# Mutating a nanobody against a bacterial carrier domain

The target is a carrier domain-containing protein from bacteria.

Target sequence: MTTEQAHSPRAISVDEALAWVAEMFEEPRENVQAATPRDEIPAWDSLGQLVLMAQLDERFGIRLTEAELPGLKSVQDILDVLQRHDRLTDGSLRTSA

Starting nanobody, numbered sequentially along the chain: QVQLQESGGGLVQAGGSLRLSCAASGRTSSILVLGWFRQAPGKEREFVATVLIRRGQLVYADFVKGRFTLSRDNAKNMVYLQMNSLKPEDTAVYYCGALVLLVSGGTSRPEFYWGQGTQVTVSS

The predicted pose of the binder on its target:
């Protein structure tokens, strides 16, 4: 077998995750940082929540319930979901911005 | 390329029921989310009830409160919305919608496809 990674084969870097979030919500990459609040991302509305939920499942195998989605209020919360499921190769630094 | 055809809308008195049907055709294997959305005059389109196809998870908007039931026929790529205890505030154009993940150039992009819509009018 090839070199074994410490994380899931679906794991990505924090920078790749930020780029993914930017593409998902149709934002310029520079507008998306860990601290970016949801209300500064117009496409992150009720349809955007469905997109996020579907992509977390399809791309990462992460199943969030509709009840859990109200707790996603910033890009950092998305990174935290990825980190909890070992989908970040370089780990999320959660120190305050 | 996904095509969606709705049917079943109409005029009904408050407290009544309607059943909406949606047939999906075309490249349906790439659908991630299929279901119902609505848009009332002067308002944005809002999610009503959907199924996440991969795991069959049903997701309902809070305002449904058990009044609407989503069901599907996987063999026919059909979804149905049974709407009971209808209220005047449920009056809207109801759209079947599908979220498709388009893969191109090593990236993926979500895209919604919509039917033409079916009018539901609930009189008091």
């Amino acid at each position: 077998m090839t070199t074994e990674q410490a994380h899931s084969p679906r794991a990505i870097s924090v920078d790749e995750a930020l780029a993914w979030v930017a593409e998902m919500f149709e934002e310029p990459r520079e507008n998306v940082q860990a601290a970016t609040p949801r209300d500064e991302i117009p496409a992150w509305d009720s349809l955007g929540q469905l997109v996020l939920m579907a992509q977390l499942d399809e791309r990462f195998g992460i199943r969030l319930t509709e009840a859990e989605l109200p707790g996603l209020k910033s890009v950092q919360d998305i990174l935290d979901v990825l980190q909890r499921h070992d989908r970040l190769t370089d780990g999320s630094l959660r120190t305050s911005a | 390329q996904v095509q969606l055809q709705e049917s079943g809308g109409g005029l009904v008195q408050a407290g009544g029921s309607l059943r909406l049907s949606c047939a999906a055709s075309g490249r349906t294997s790439s659908i991630l989310v299929l279901g119902w959305f609505r848009q009332a005059p002067g308002k944005e389109r809002e999610f009503v009830a959907t199924v996440l196809i991969r795991r069959g998870q049903l997701v309902y908007a809070d305002f449904v409160k058990g009044r609407f039931t989503l069901s599907r026929d996987n063999a026919k790529n059909m979804v149905y919305l049974q709407m009971n205890s209808l209220k005047p505030e449920d009056t809207a154009v109801y759209y079947c919608g599908a979220l498709v993940l388009l893969v191109s150039g090593g990236t993926s992009r979500p895209e919604f496809y919509w039917g033409q819509g079916t009018q539901v009018t609930v009189s008091s």

All structures and binding effects described here are computed, and none is measured.

## Q to D at position 57

The binder's Q57, in CDR2, only grazes target M53 and R63 through E66. What does aspartate do here?

Prediction: The mutant comes out level with the starting design, which remains the running best. D57 finds no lasting partner, and the salt bridge from binder R54 to target D57 disappears at no apparent cost.

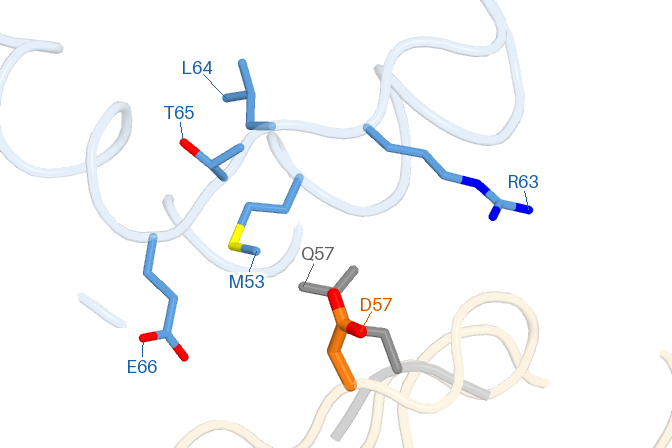
Q to D at position 57 near target M53 and R63 through E66, with the old side chain gray, the new one orange and target residues blue. Only one of the repeated predictions is pictured each time, with dashes for its possible hydrogen bonds; a bond that most other predictions lack is treated as absent in the text.

## L to R at position 99, R to K at position 109

In CDR3, L99 rests on target V51, while R109 brushes target E23. How does this double mutant fare?

Prediction: It falls far behind in silico and is dropped. The complex cannot be modelled reliably. A charge against greasy V51 is a plausible cause, but the two mutations are not separated.

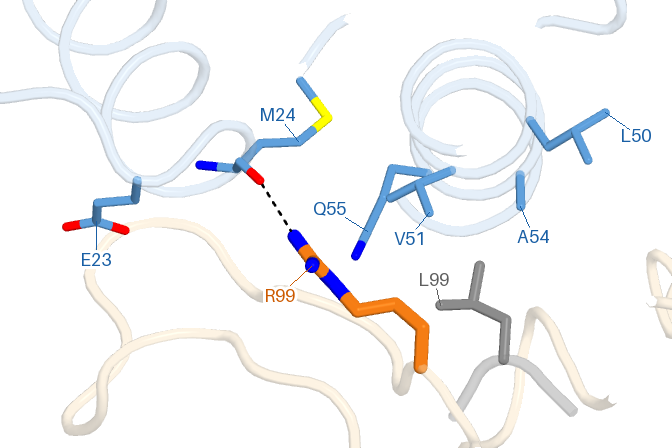
L to R at position 99, with target L50, V51, A54 and Q55.

## L to I at position 101

L101, in CDR3, lies against target E58. Does moving the side chain's branch matter?

Prediction: The mutation is computed to be neutral and is not kept. I101 touches target Q55 instead, and binder Q57 settles against target R63. Neither isomer can answer the charge of E58, which may explain the tie.

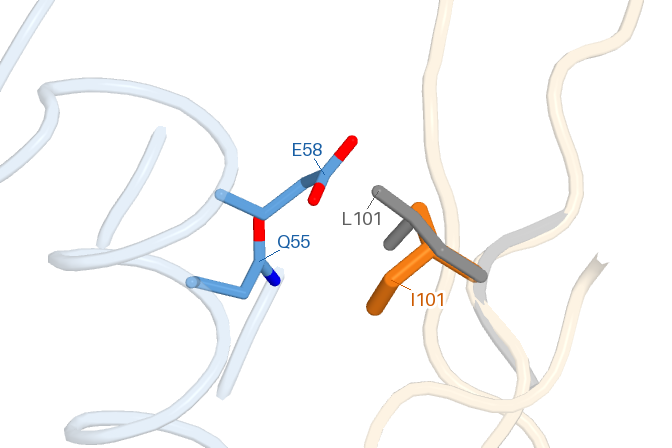
L to I at position 101, with target Q55 and E58.

## L to Q at position 99, P to E at position 110

Both L99 and P110 contact target V51. What happens when both turn polar?

Prediction: The pair is computed to be highly unfavorable and is discarded. No dependable binding geometry emerges. Losing nonpolar cover over V51 is the likely problem, though neither mutation can be singled out.

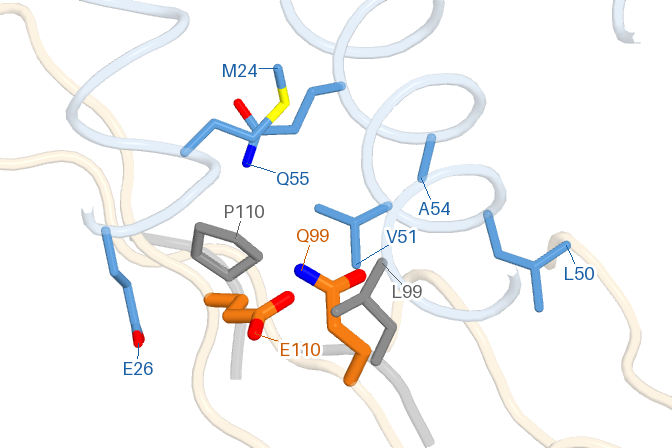
L to Q at position 99 and P to E at position 110, near target V51 and Q55.

## L to K at position 99

Can lysine alone take over the contact between L99 and target V51?

Prediction: This mutant is expected to be a much weaker binder, so leucine stays. Its placement on the target is again uncertain. One mutation suffices for the damage, probably because a charged group is costly to bury against a nonpolar surface.

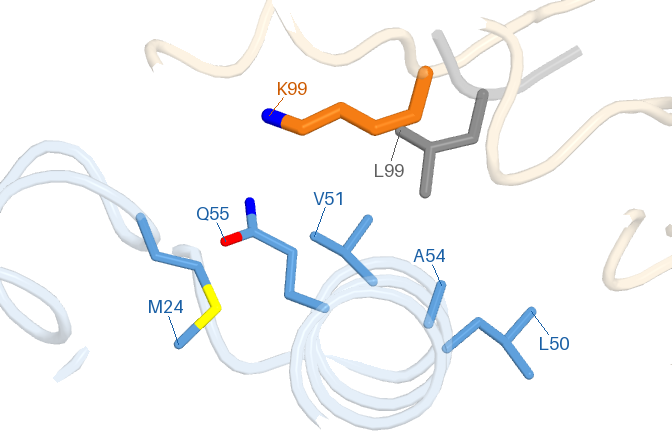
L to K at position 99, with target L50, V51 and A54.

## F to H at position 112

F112, in CDR3, covers target L47 and V51. How does a different ring serve?

Prediction: Histidine underperforms in silico and is set aside. The model gives no trustworthy arrangement of the two proteins. A smaller, more polar ring presumably suits these hydrocarbon side chains less well.

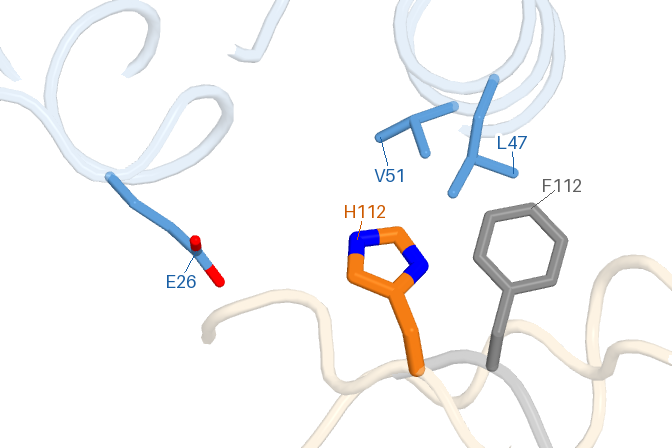
F to H at position 112, with target E26, L47 and V51.

## P to S at position 110

What follows when P110, which leans on target V51, becomes serine?

Prediction: The mutation is predicted to be tolerated, leaving the running best unchanged. S110 hydrogen-bonds to target Q55, while binder R54 loses its salt bridge to target D57. Position 110 apparently has room for a small polar group.

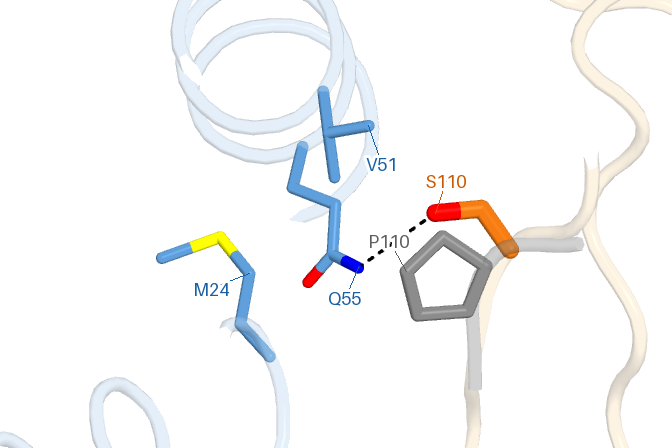
P to S at position 110, with target M24, V51 and Q55.

## L to N at position 52

L52, in CDR2, sits against target M53. What does an amide of similar size do?

Prediction: The mutant comes out about even and is not retained. N52 makes only a glancing contact with target D57, suggesting that the leucine's contact with M53 contributes little.

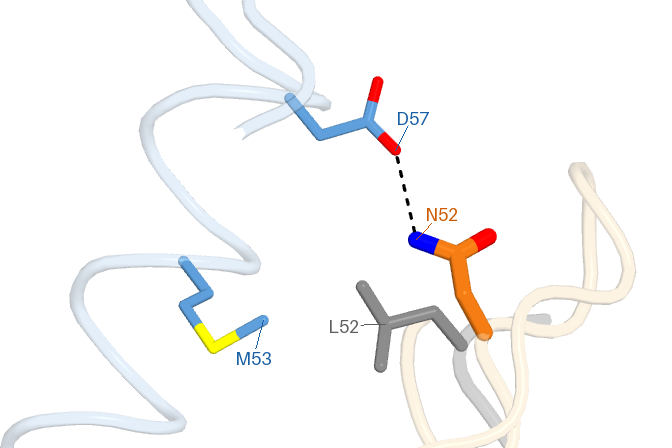
L to N at position 52, with target M53 and D57.

## T to D at position 107

T107, in CDR3, has no persistent contact with the target. Does a negative charge here register?

Prediction: Computed binding hardly moves, and threonine stays. D107 also lacks a partner. Binder R55 gains contacts with target D57 and G61, including a hydrogen bond to the G61 backbone, without evident benefit.

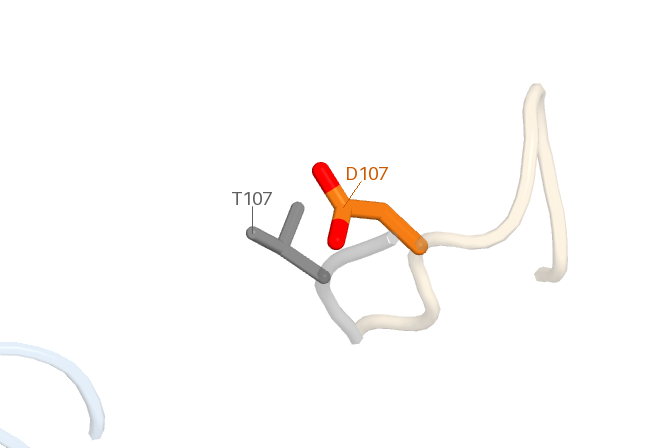
T to D at position 107, with the old binder laid onto the new pose and no target residue close enough to draw.

## R to M at position 54, P to L at position 110

R54, in CDR2, forms a salt bridge with target D57 and hydrogen-bonds to its backbone. P110 touches target V51. What do two hydrophobic replacements bring?

Prediction: Together they are computed to be neutral, and neither is kept. M54 only skims target D57 and E58, L110 meets target Q55, and binder Q57 reaches target R63. Either the R54 bonds matter little or the new contacts compensate.

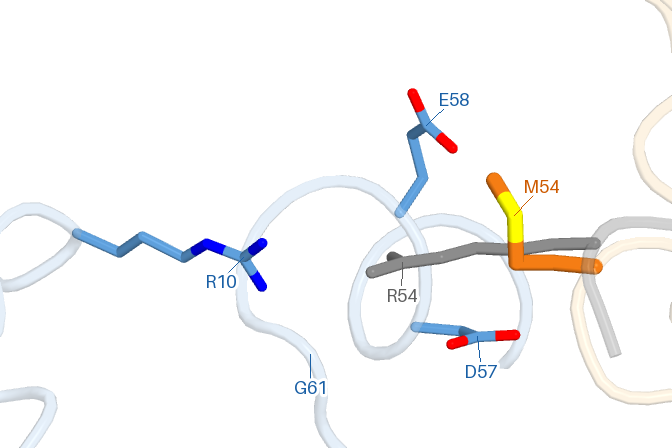
R to M at position 54, with target R10, D57, E58 and G61.

## L to R at position 101

L101 lies against target E58. How does arginine compare?

Prediction: The mutant comes out far ahead in the prediction and becomes the running best. R101 still lies along E58 and adds a salt bridge to it. Binder Q57 also gains target R63, and binder F112 gains target L50. Charge pairing is the likely reason, since isoleucine also brought the R63 contact without a predicted gain.

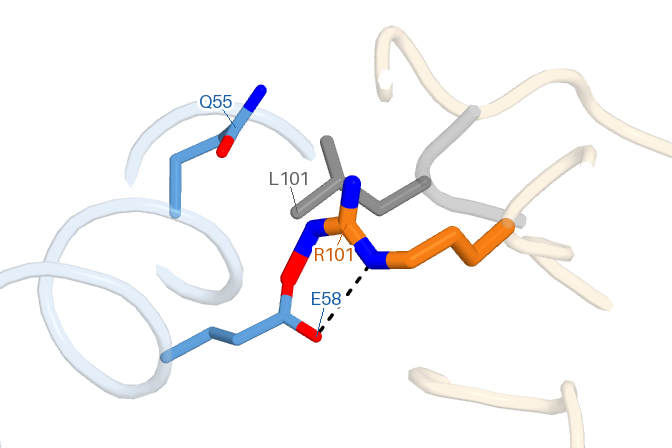
L to R at position 101, with target Q55 and E58.

## R to N at position 55

R55, in CDR2, rests on target D57 and forms a salt bridge with it. What happens with a short, neutral side chain?

Prediction: Asparagine is predicted to be advantageous and joins R101 in the running best. N55 stays against D57 and hydrogen-bonds to it. In the starting design R55 lay near target R63, so relief of charge repulsion may outweigh the lost bridge.

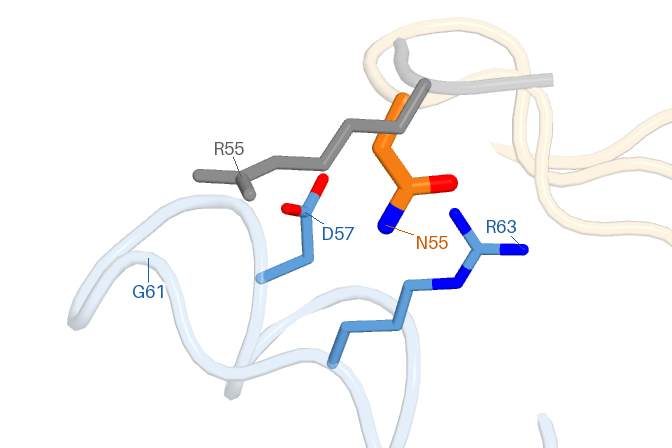
R to N at position 55, with target D57, G61 and R63.

## F to L at position 112

F112 now spans target L47 and L50. What is the effect of leucine?

Prediction: A weaker binder is expected, and the mutation is dropped. L112 holds L47 but loses L50. Being hydrophobic seems insufficient here without the breadth to cover the patch.

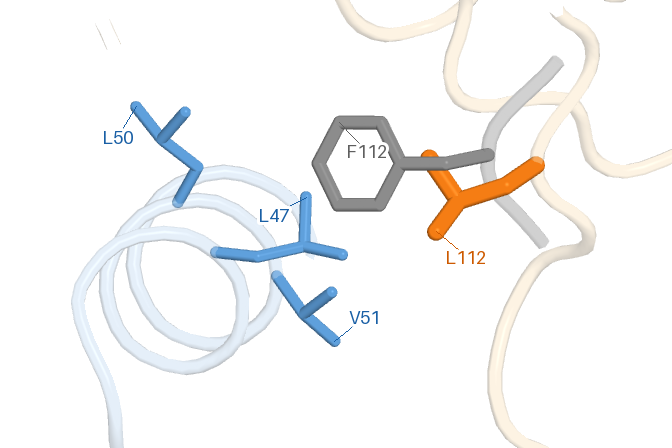
F to L at position 112, with target L47, L50 and V51.

## L to M at position 99, F to Y at position 112

L99 contacts target V51, and F112 contacts target L47 and L50. How do two conservative mutations combine?

Prediction: They are predicted to be severely damaging and are not carried forward. M99 keeps V51, while Y112 keeps only L47. Binder L52 and V59 gain target A54 and L50, respectively. The tyrosine hydroxyl may fit poorly, but the contacts do not explain so large a loss, and methionine could share the blame.

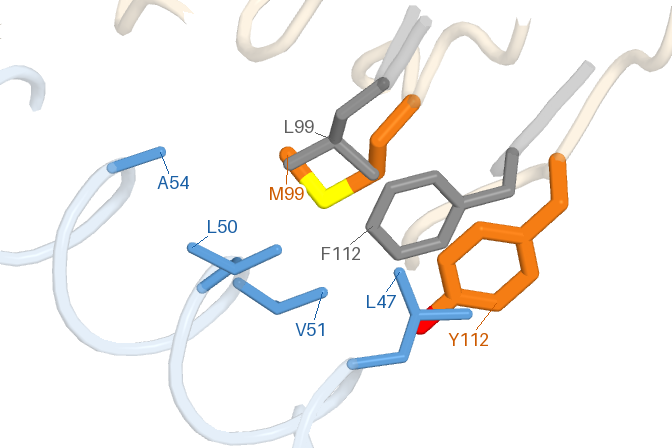
L to M at position 99 and F to Y at position 112, with target L47, L50, V51 and A54.

## V to I at position 59

The binder's V59 touches target M53. Does one more carbon count?

Prediction: The mutant ties with the running best in silico, so valine stays. I59 makes the same contact, and a new hydrogen bond from binder S108 to target E23 seems to add little.

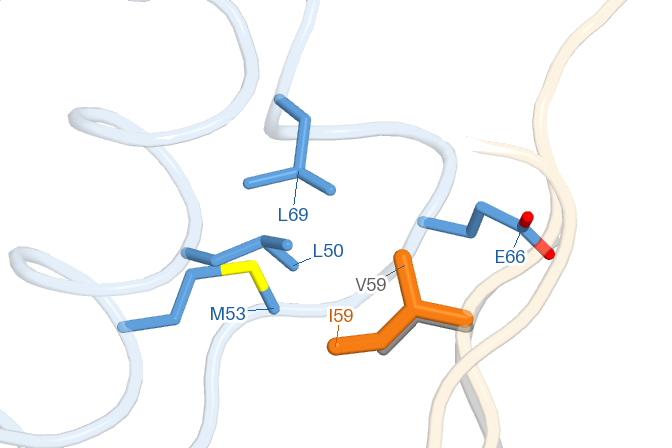
V to I at position 59, with target L50, M53, E66 and L69.

## R to Y at position 109

R109 now lies against target E26. What does tyrosine change?

Prediction: The mutation is computed to make little difference and is not adopted. Y109 has no consistent partner, so the E26 contact looks dispensable.

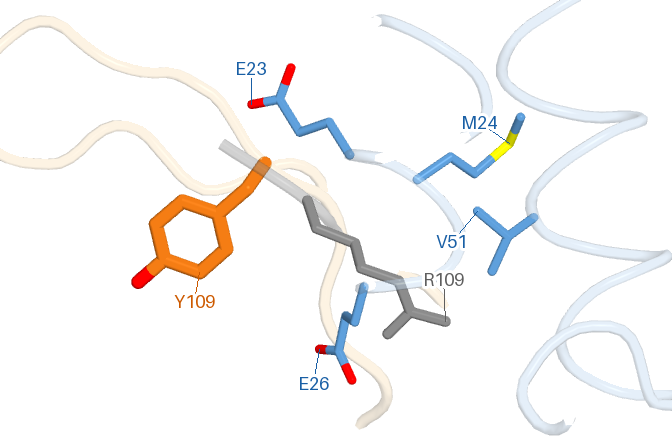
R to Y at position 109, with target E23, M24, E26 and V51.

## T to Y at position 107

T107 now just brushes target E23. How does a large ring fare here?

Prediction: Tyrosine comes out neither ahead nor behind, and the running best stands. Y107 reaches target R59, and binder P110 regains target V51. With aspartate also neutral, position 107 appears peripheral.

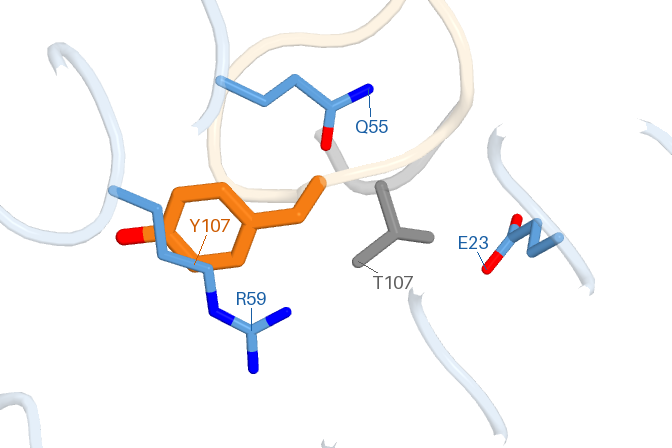
T to Y at position 107, with target E23, Q55 and R59.

## P to V at position 110, F to W at position 112

P110 now only grazes target V51 and Q55, while F112 covers target L47 and L50. What do valine and tryptophan do together?

Prediction: The mutant outperforms the running best in silico and replaces it. V110 remains marginal, whereas W112 spans L47, L50 and V51. Binder R101 loses its close packing with target E58 but keeps the salt bridge. The broader ring is a plausible cause of the gain, though neither mutation is tested alone.

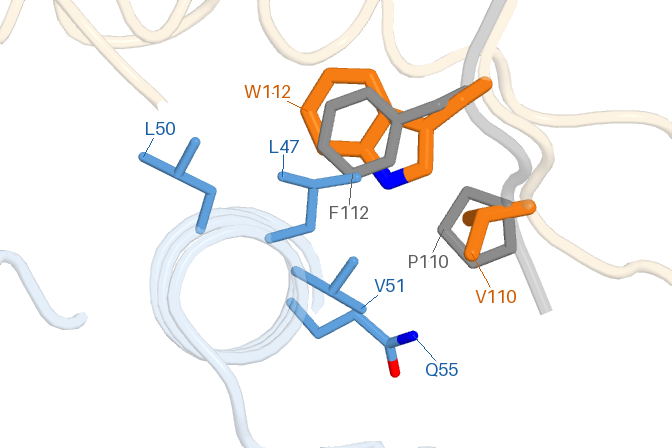
P to V at position 110 and F to W at position 112, with target L47, L50, V51 and Q55.

## What this target wants from a binder

The best design overall carries N55, R101, V110 and W112. It is expected to be a much stronger binder than the starting nanobody, and its interface is modelled with confidence.

Final sequence: QVQLQESGGGLVQAGGSLRLSCAASGRTSSILVLGWFRQAPGKEREFVATVLIRNGQLVYADFVKGRFTLSRDNAKNMVYLQMNSLKPEDTAVYYCGALVRLVSGGTSRVEWYWGQGTQVTVSS

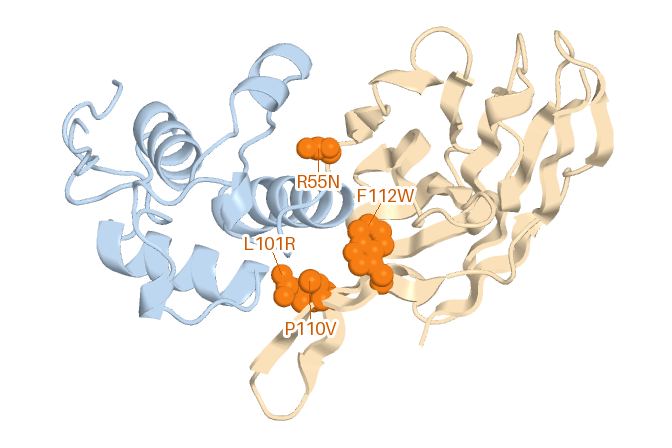
The final complex, with the target pale blue, the binder pale orange and side chains that differ from the start as orange spheres.

The predictions favor broad nonpolar cover of the target's helical patch of L47, L50 and V51. Binder L99 and a large, greasy ring at position 112 supply it, alongside the untested framework residues F37, F47 and W114. Beside that patch, they favor arginine at position 101 to pair with target E58, and neutral asparagine at position 55 to hydrogen-bond with target D57.

They disfavor lysine at position 99, and every double mutant that replaces L99 also falls far behind. Histidine and leucine are best avoided at position 112, and tyrosine is suspect. Binder positions 52, 57, 59, 107, 109 and 110 each tolerate at least one replacement, and extra contacts at such positions bring no predicted gain by themselves.